# A nanobody against Treponema ribosomal protein bL21

The binder covers a mostly β-strand surface of bL21, a protein of the large ribosomal subunit, here from Treponema. This surface mixes hydrophobic and polar side chains and is bordered by a loop.

Target sequence: MYALIEYKGKQYKVERGSSIVVDNISEVAPGGCIDVREVLMIGGEGLTRIGSPYLEGVGVRAVVGECFRSRKITVYKYKSKKDYHRTIGHRQWYTRLTVSDILGV

Starting nanobody: QVQLVESGGGLVQPGGSLRLSCVDSRSIFDSDWYNWYRQAPGKERELVAALAPGDSTAYADSVKGRFTISRDNAKNTVYLQMRDLKPEDTAVYYCNLIEESPGGDSPWGQGTQVTVSS

Residues are numbered sequentially along each chain, without an antibody numbering scheme. Every structure and every statement about binding comes from computation, not measurement.

At the start, the binder's Trp33 lies against target Tyr2, Leu4, Lys13 and Met41. Framework Leu47 and CDR2 cover target Met41, Thr48 and Ile50, while CDR3 reaches Leu4, Gln11 and Val21.

## CDR3 and the target's strands

The first design combines S101F, P102W and D105N in CDR3. Ser101 grazes target Val21, Pro102 rests against it, and Asp105 hydrogen-bonds to target Gln11. With these substitutions, predicted affinity stays about where it was. Trp102 extends to target Phe68, Ser70 and Tyr94, Asn105 still bonds to Gln11, and Phe101 finds no lasting partner. The wider coverage brings no net benefit, and the starting sequence remains the running best.

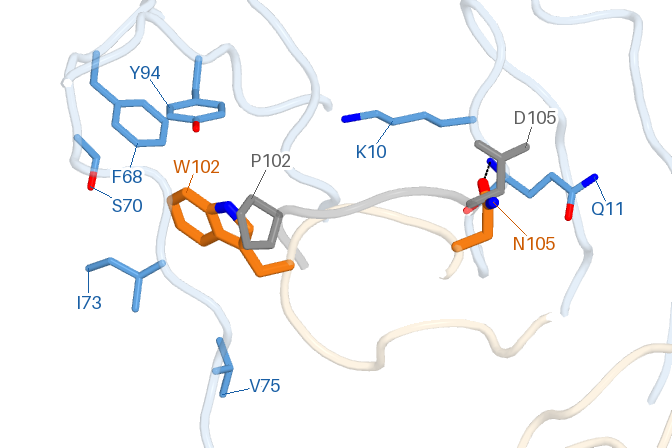
P102W and D105N near target Gln11, Phe68, Ser70 and Tyr94, with old side chains gray, new ones orange and target residues blue. Only one of the repeated predictions is pictured each time, with dashes for its possible hydrogen bonds; the discussion ignores those that don't recur across predictions.

E99M replaces a CDR3 glutamate that has no persistent contact with the target. It probably makes little difference to binding. Met99 also stays clear of the target, although the binder's Pro102 gains contact with target Tyr94. The substitution is not kept.

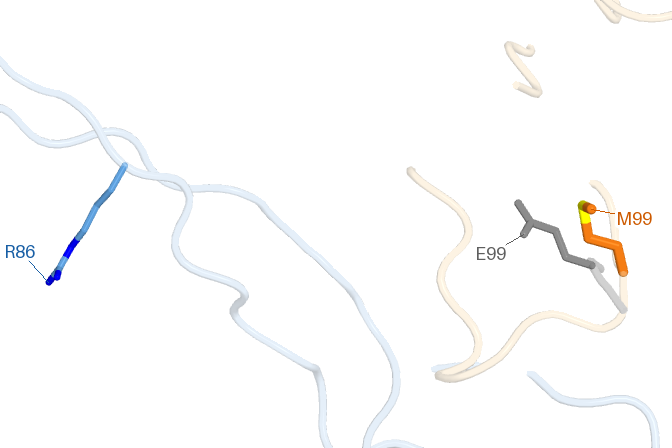
E99M, shown with target Arg86.

I98L alters the CDR3 residue that sits against target Leu4. In this variant, predicted recognition of the target is poorer. Leu98 touches Leu4 and Tyr12, but the binder's Tyr37 loses its hydrogen bond to target Gln11, a loss that may go uncompensated here.

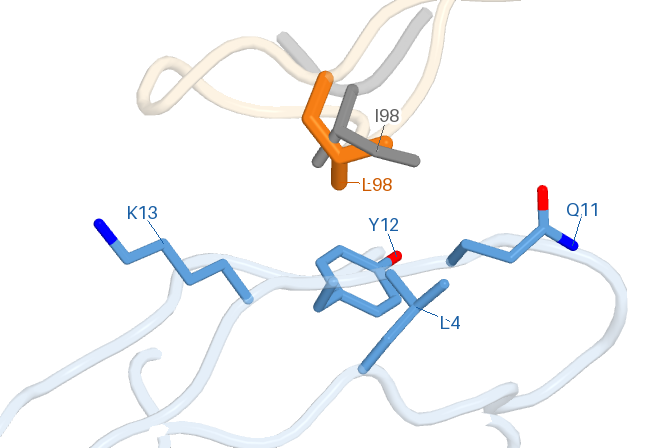
I98L among target Leu4, Gln11, Tyr12 and Lys13.

## CDR1 and CDR2 together with CDR3

The next design carries P53N in CDR2, with E100Q and G104D in CDR3. The binder's Pro53 brushes target Lys13, Glu100 has no stable partner, and Gly104 lightly contacts target Gln11 and Tyr12. As modeled, the combination appears to impair binding. Asn53 hydrogen-bonds to Lys13, but neither Gln100 nor Asp104 engages the target. The new bond evidently is not enough, and the cost cannot be assigned to one substitution.

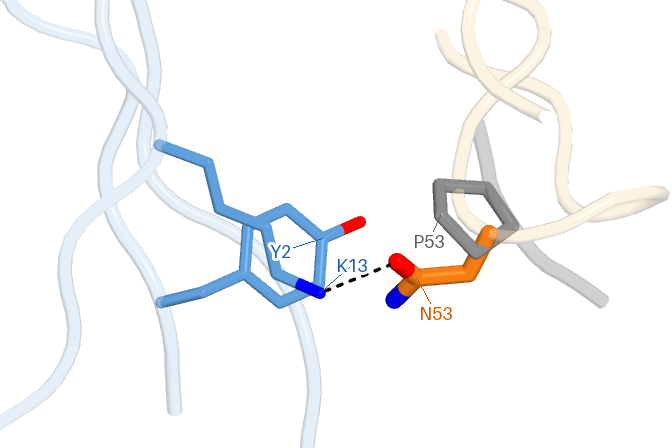
P53N beside target Tyr2 and Lys13.

A52L and D55G in CDR2 are then paired with I98L. Ala52 only skims target Tyr2 and Met41, Asp55 makes no lasting contact, and Ile98 meets target Leu4. With this set, computed affinity rises, and the design becomes the running best. Leu52 settles against Met41 as the binder's Trp33 and Ala50 lose hold of it. Leu98 contacts target Leu4, Gln11 and Lys13, and Gly55 remains free. The hydrogen bond to Gln11 passes from the binder's Tyr37 to Asn96, and framework Glu44 reaches target Pro53. Since I98L alone was unfavorable, the gain presumably depends on the CDR2 changes, perhaps because leucine suits the nonpolar methionine.

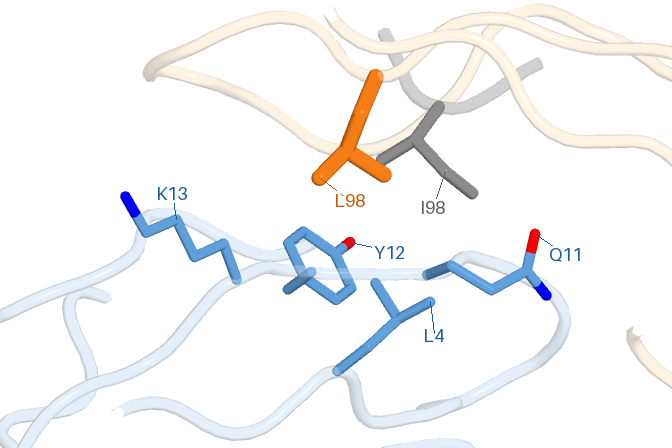
I98L with target Leu4, Gln11, Tyr12 and Lys13.

F29S in CDR1 and S101L in CDR3 replace residues that have no steady hold on the target. Together they probably improve binding, and both are carried forward. Ser29 makes no contact and Leu101 only grazes target Val21, so the effect may be indirect. The binder's Arg45 now forms a salt bridge with target Glu6, and the Gly104 backbone hydrogen-bonds to target Tyr12, while the Asn96 bond and the contact of Leu98 with Lys13 disappear.

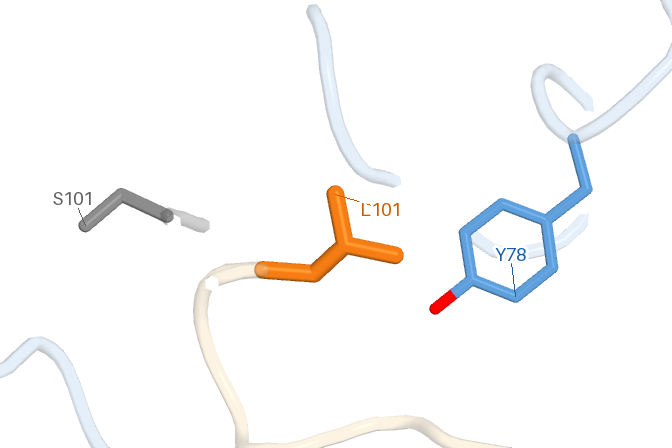
S101L near target Tyr78, with the earlier binder superimposed on the new pose.

W33L changes the CDR1 tryptophan, which in the running best spans target Tyr2, Leu4, Lys13 and, once again, Met41. Predicted recognition is far poorer in this variant, and the binder can no longer be placed reliably. Leucine is hydrophobic too, but probably too small to cover a patch that suits a broad, flat indole ring.

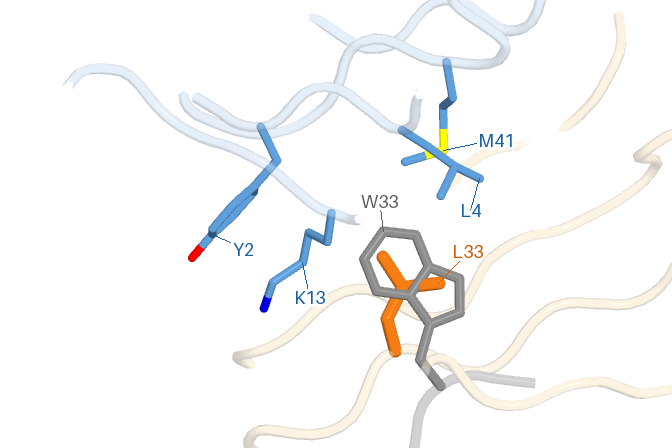
W33L facing target Tyr2, Leu4, Lys13 and Met41.

## Along CDR3 and into CDR2

L98K, L101T and P102L are tested together. Leu98 contacts target Leu4 and Gln11, Leu101 brushes Val21, and Pro102 lies against Val21 and Tyr94. This combination appears in the model to impair binding severely, leaving no dependable complex to inspect. A charge beside nonpolar Leu4 and the loss of proline's rigidity are both plausible causes.

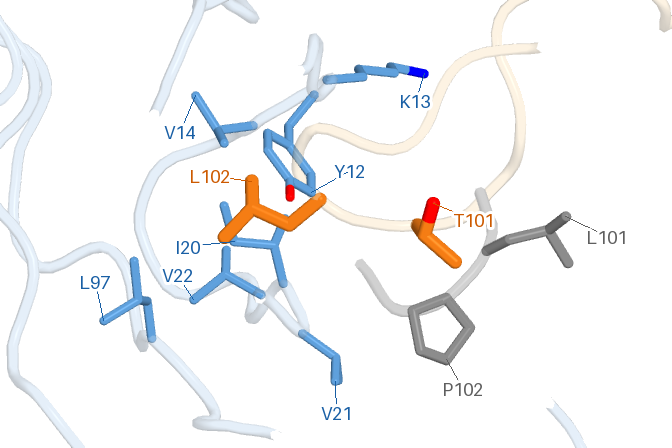
P102L and L101T near target Tyr12, Lys13, Val21 and Val22.

G104D returns on its own, now that the Gly104 backbone hydrogen-bonds to target Tyr12. With it, predicted affinity falls. Asp104 makes a salt bridge with target Arg86, but the Tyr12 bond is gone, as are the backbone bonds from the binder's Gly103 to target Lys10 and Val21. Glycine likely permits a close approach and a loop shape that aspartate cannot match.

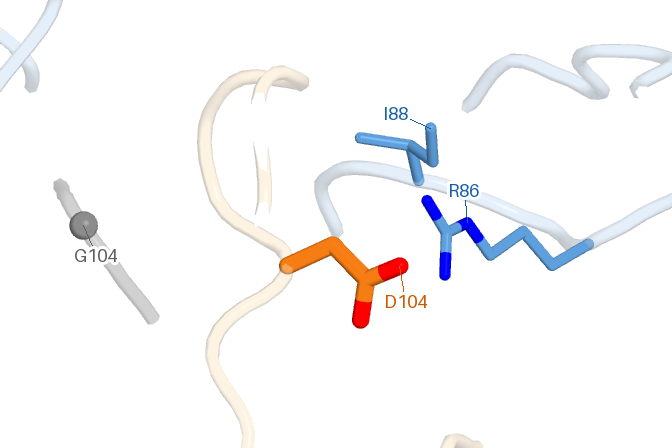
G104D with target Arg86 and Ile88, the earlier binder overlaid on the new pose.

Another design joins A50F in CDR2 to L98V and D105F. Ala50 skims target Met41, Leu98 meets target Leu4 and Gln11, and Asp105 currently has no stable partner. The set probably impairs binding greatly, and no trustworthy arrangement emerges. Phenylalanine may crowd Met41, or valine may fall short of Leu4, but these effects are not separated.

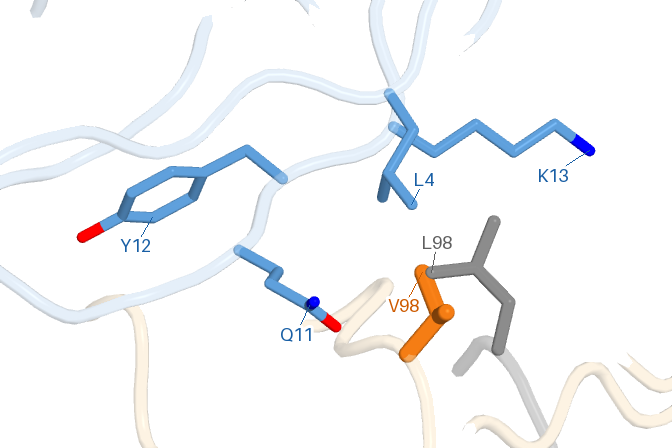
L98V beside target Leu4, Gln11, Tyr12 and Lys13.

A58V enlarges a CDR2 residue that rests against Thr48 in the target's loop. In the A58V variant, computed recognition is poorer. Val58 touches target Met41 and Ile50 as well as Thr48, yet the salt bridge from the binder's Arg45 to target Glu6 is lost. The branched side chain may nudge the binder out of its preferred seat.

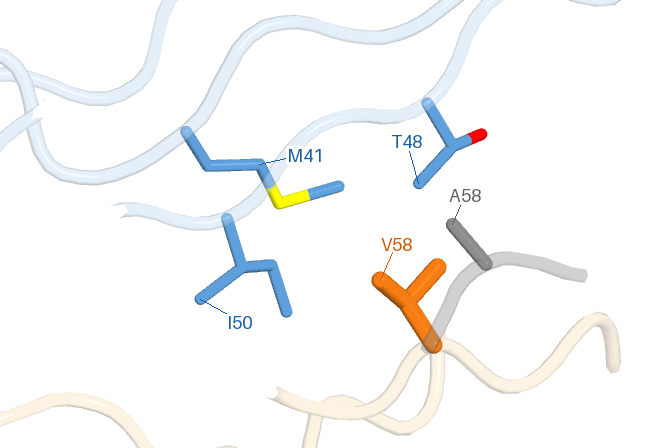
A58V against target Met41, Thr48 and Ile50.

E99M is tried again in the current background, where Glu99 still lacks a steady contact. Here the modeled substitution appears to enhance binding, and it enters the running best. Met99 does not engage the target, but the binder's Asp105 gains a salt bridge with target Lys10. An indirect effect on CDR3 is possible. It would have to depend on the surrounding sequence, since the same change was neutral earlier.

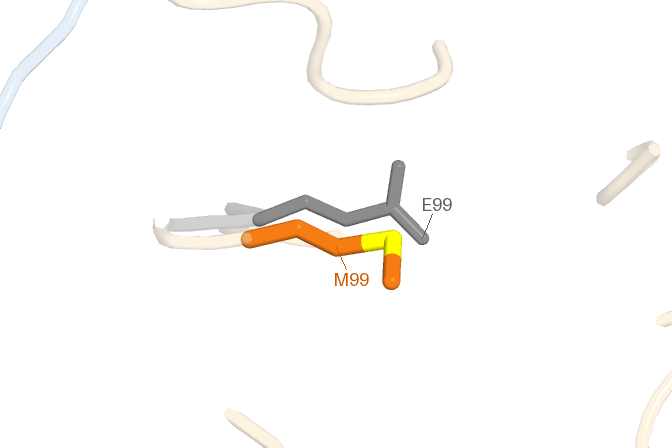
E99M, with no target residue near enough to be drawn.

## Contacts around target Met41, Ile50 and Val21

Y59S removes a CDR2 ring that only brushes target Ile50. With Y59S, predicted affinity is essentially unchanged. Ser59 makes the same light contact, suggesting that the ring contributes little. The running best retains tyrosine.

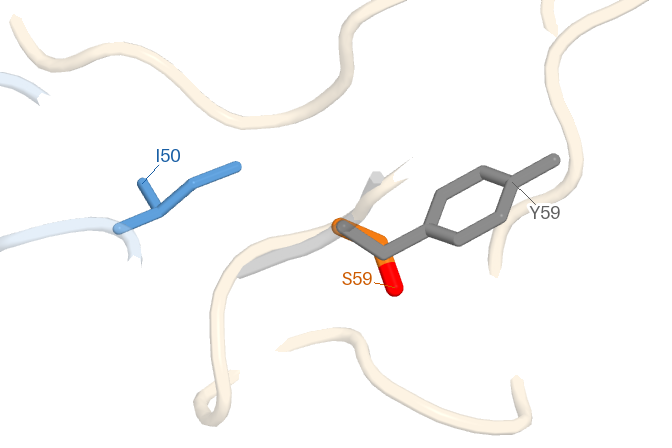
Y59S next to target Ile50.

P102Y replaces the proline lying against target Val21 and Tyr94. It probably makes no real difference to binding and is not adopted. Tyr102 keeps those contacts and adds target Phe68 and Ser70, much as tryptophan did. This edge of the site seems to accept an aromatic ring without rewarding it.

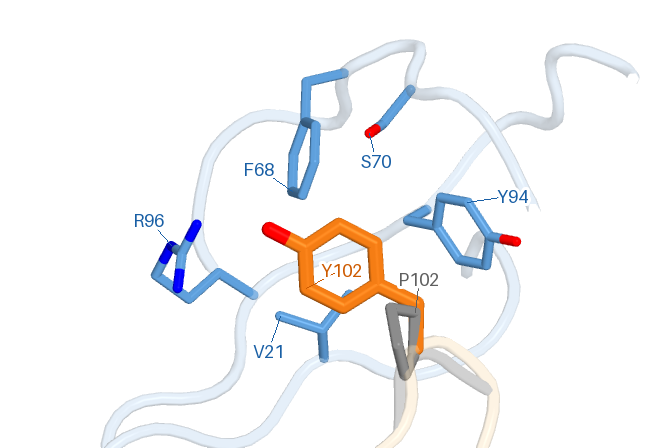
P102Y with target Val21, Phe68, Ser70 and Tyr94.

A50I, E100Y and G103W come next. Ala50 grazes target Met41, Glu100 grazes Lys13, and the Gly103 backbone hydrogen-bonds to Lys10 and Val21. Predicted recognition is poorer in this variant. The new isoleucine contacts target Met41 and Ile50, but the binder's Leu52 loses Met41. Tyr100 finds no partner, and Trp103 lies against target Val21 and Tyr94 without the glycine's bonds. Pro102 takes over the Val21 backbone bond but leaves Tyr94, and Gly104 releases Tyr12. The added bulk seems to displace existing contacts, though no single substitution can be blamed.

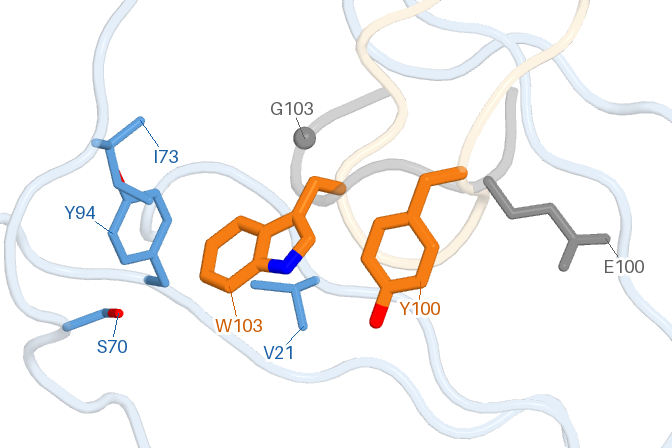
G103W and E100Y with target Val21, Ser70, Ile73 and Tyr94, the earlier binder superimposed on the new pose.

A50N alone puts a polar amide in place of the alanine that skims target Met41. In the model, it appears to impair binding. Asn50 presses against Met41 and the binder shifts, so that Trp33 and Leu52 lose Met41 and Ala58 loses Thr48. Every design with a larger residue here fares worse, which suggests that space is limited.

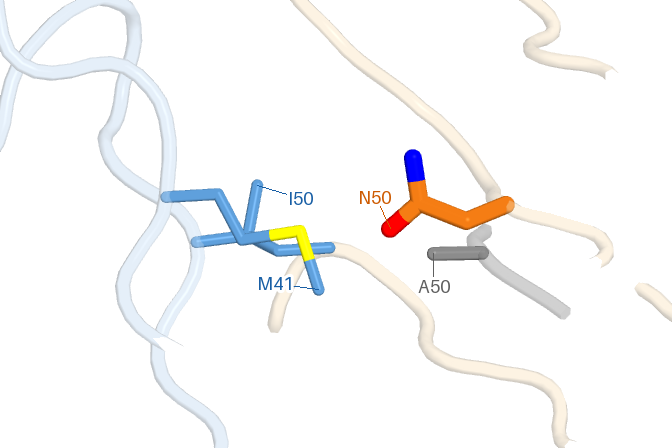
A50N beside target Met41 and Ile50.

M99E, E100D and L101G alter a consecutive stretch of CDR3. Met99 has no lasting contact, while Glu100 and Leu101 lightly touch target Lys13 and Val21, respectively. With these changes, computed affinity falls. Glu99 hydrogen-bonds to target Tyr84, Asp100 brushes Lys77, and Gly101 is unengaged. The binder moves, and Trp33, Ala58 and Gly104 lose target Met41, Thr48 and Tyr12, respectively. A more flexible, more acidic loop may favor this altered position.

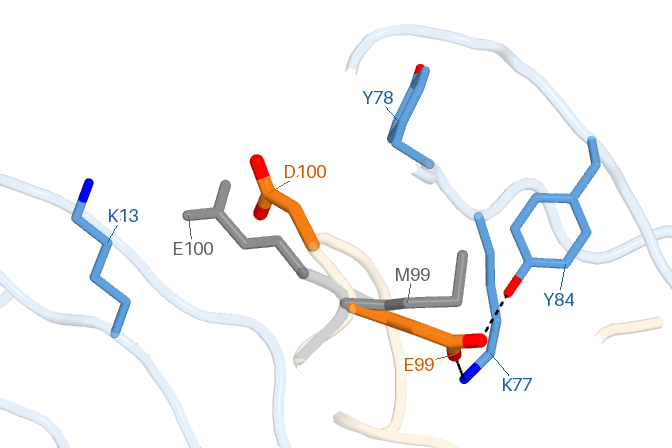
M99E and E100D near target Lys13, Lys77, Tyr78 and Tyr84.

## The interface as a whole

The best design overall carries F29S, A52L, D55G, I98L, E99M and S101L. It is predicted to bind far better than the starting nanobody, and its interface is modeled with confidence.

Final sequence: QVQLVESGGGLVQPGGSLRLSCVDSRSISDSDWYNWYRQAPGKERELVAALLPGGSTAYADSVKGRFTISRDNAKNTVYLQMRDLKPEDTAVYYCNLLMELPGGDSPWGQGTQVTVSS

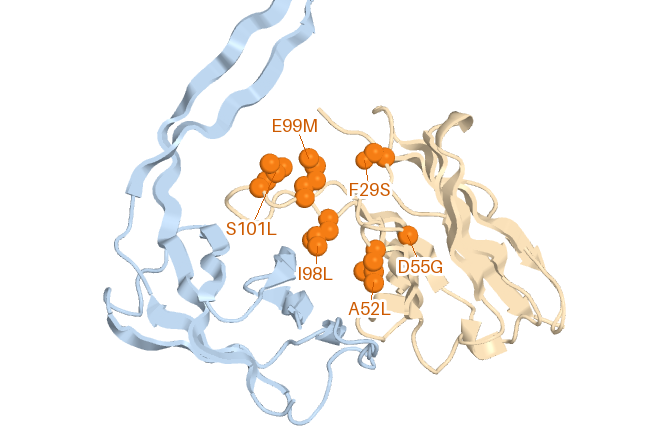
The final complex, with the target pale blue, the binder pale orange and side chains that differ from the start as orange spheres.

The predictions favor a broad aromatic residue at binder position 33, covering target Tyr2, Lys13 and Met41. Leu47 and Leu52 complete the hydrophobic surround of Met41, while positions 50 and 58 do best as small alanines. Position 98 appears to need a sizable aliphatic side chain against target Leu4, with leucine succeeding only alongside the CDR2 changes.

In CDR3, the predictions favor glycines at 103 and 104, whose backbones bond to target Lys10, Val21 and Tyr12. Salt bridges from binder Arg45 to target Glu6 and from binder Asp105 to target Lys10 complete the best design. Met99 is favored in this background without touching the target, and positions 59 and 102 tolerate the single substitutions tried. The changes to avoid are shrinking Trp33, enlarging Ala50 or Ala58, and giving the CDR3 glycines side chains, even when doing so creates new contacts.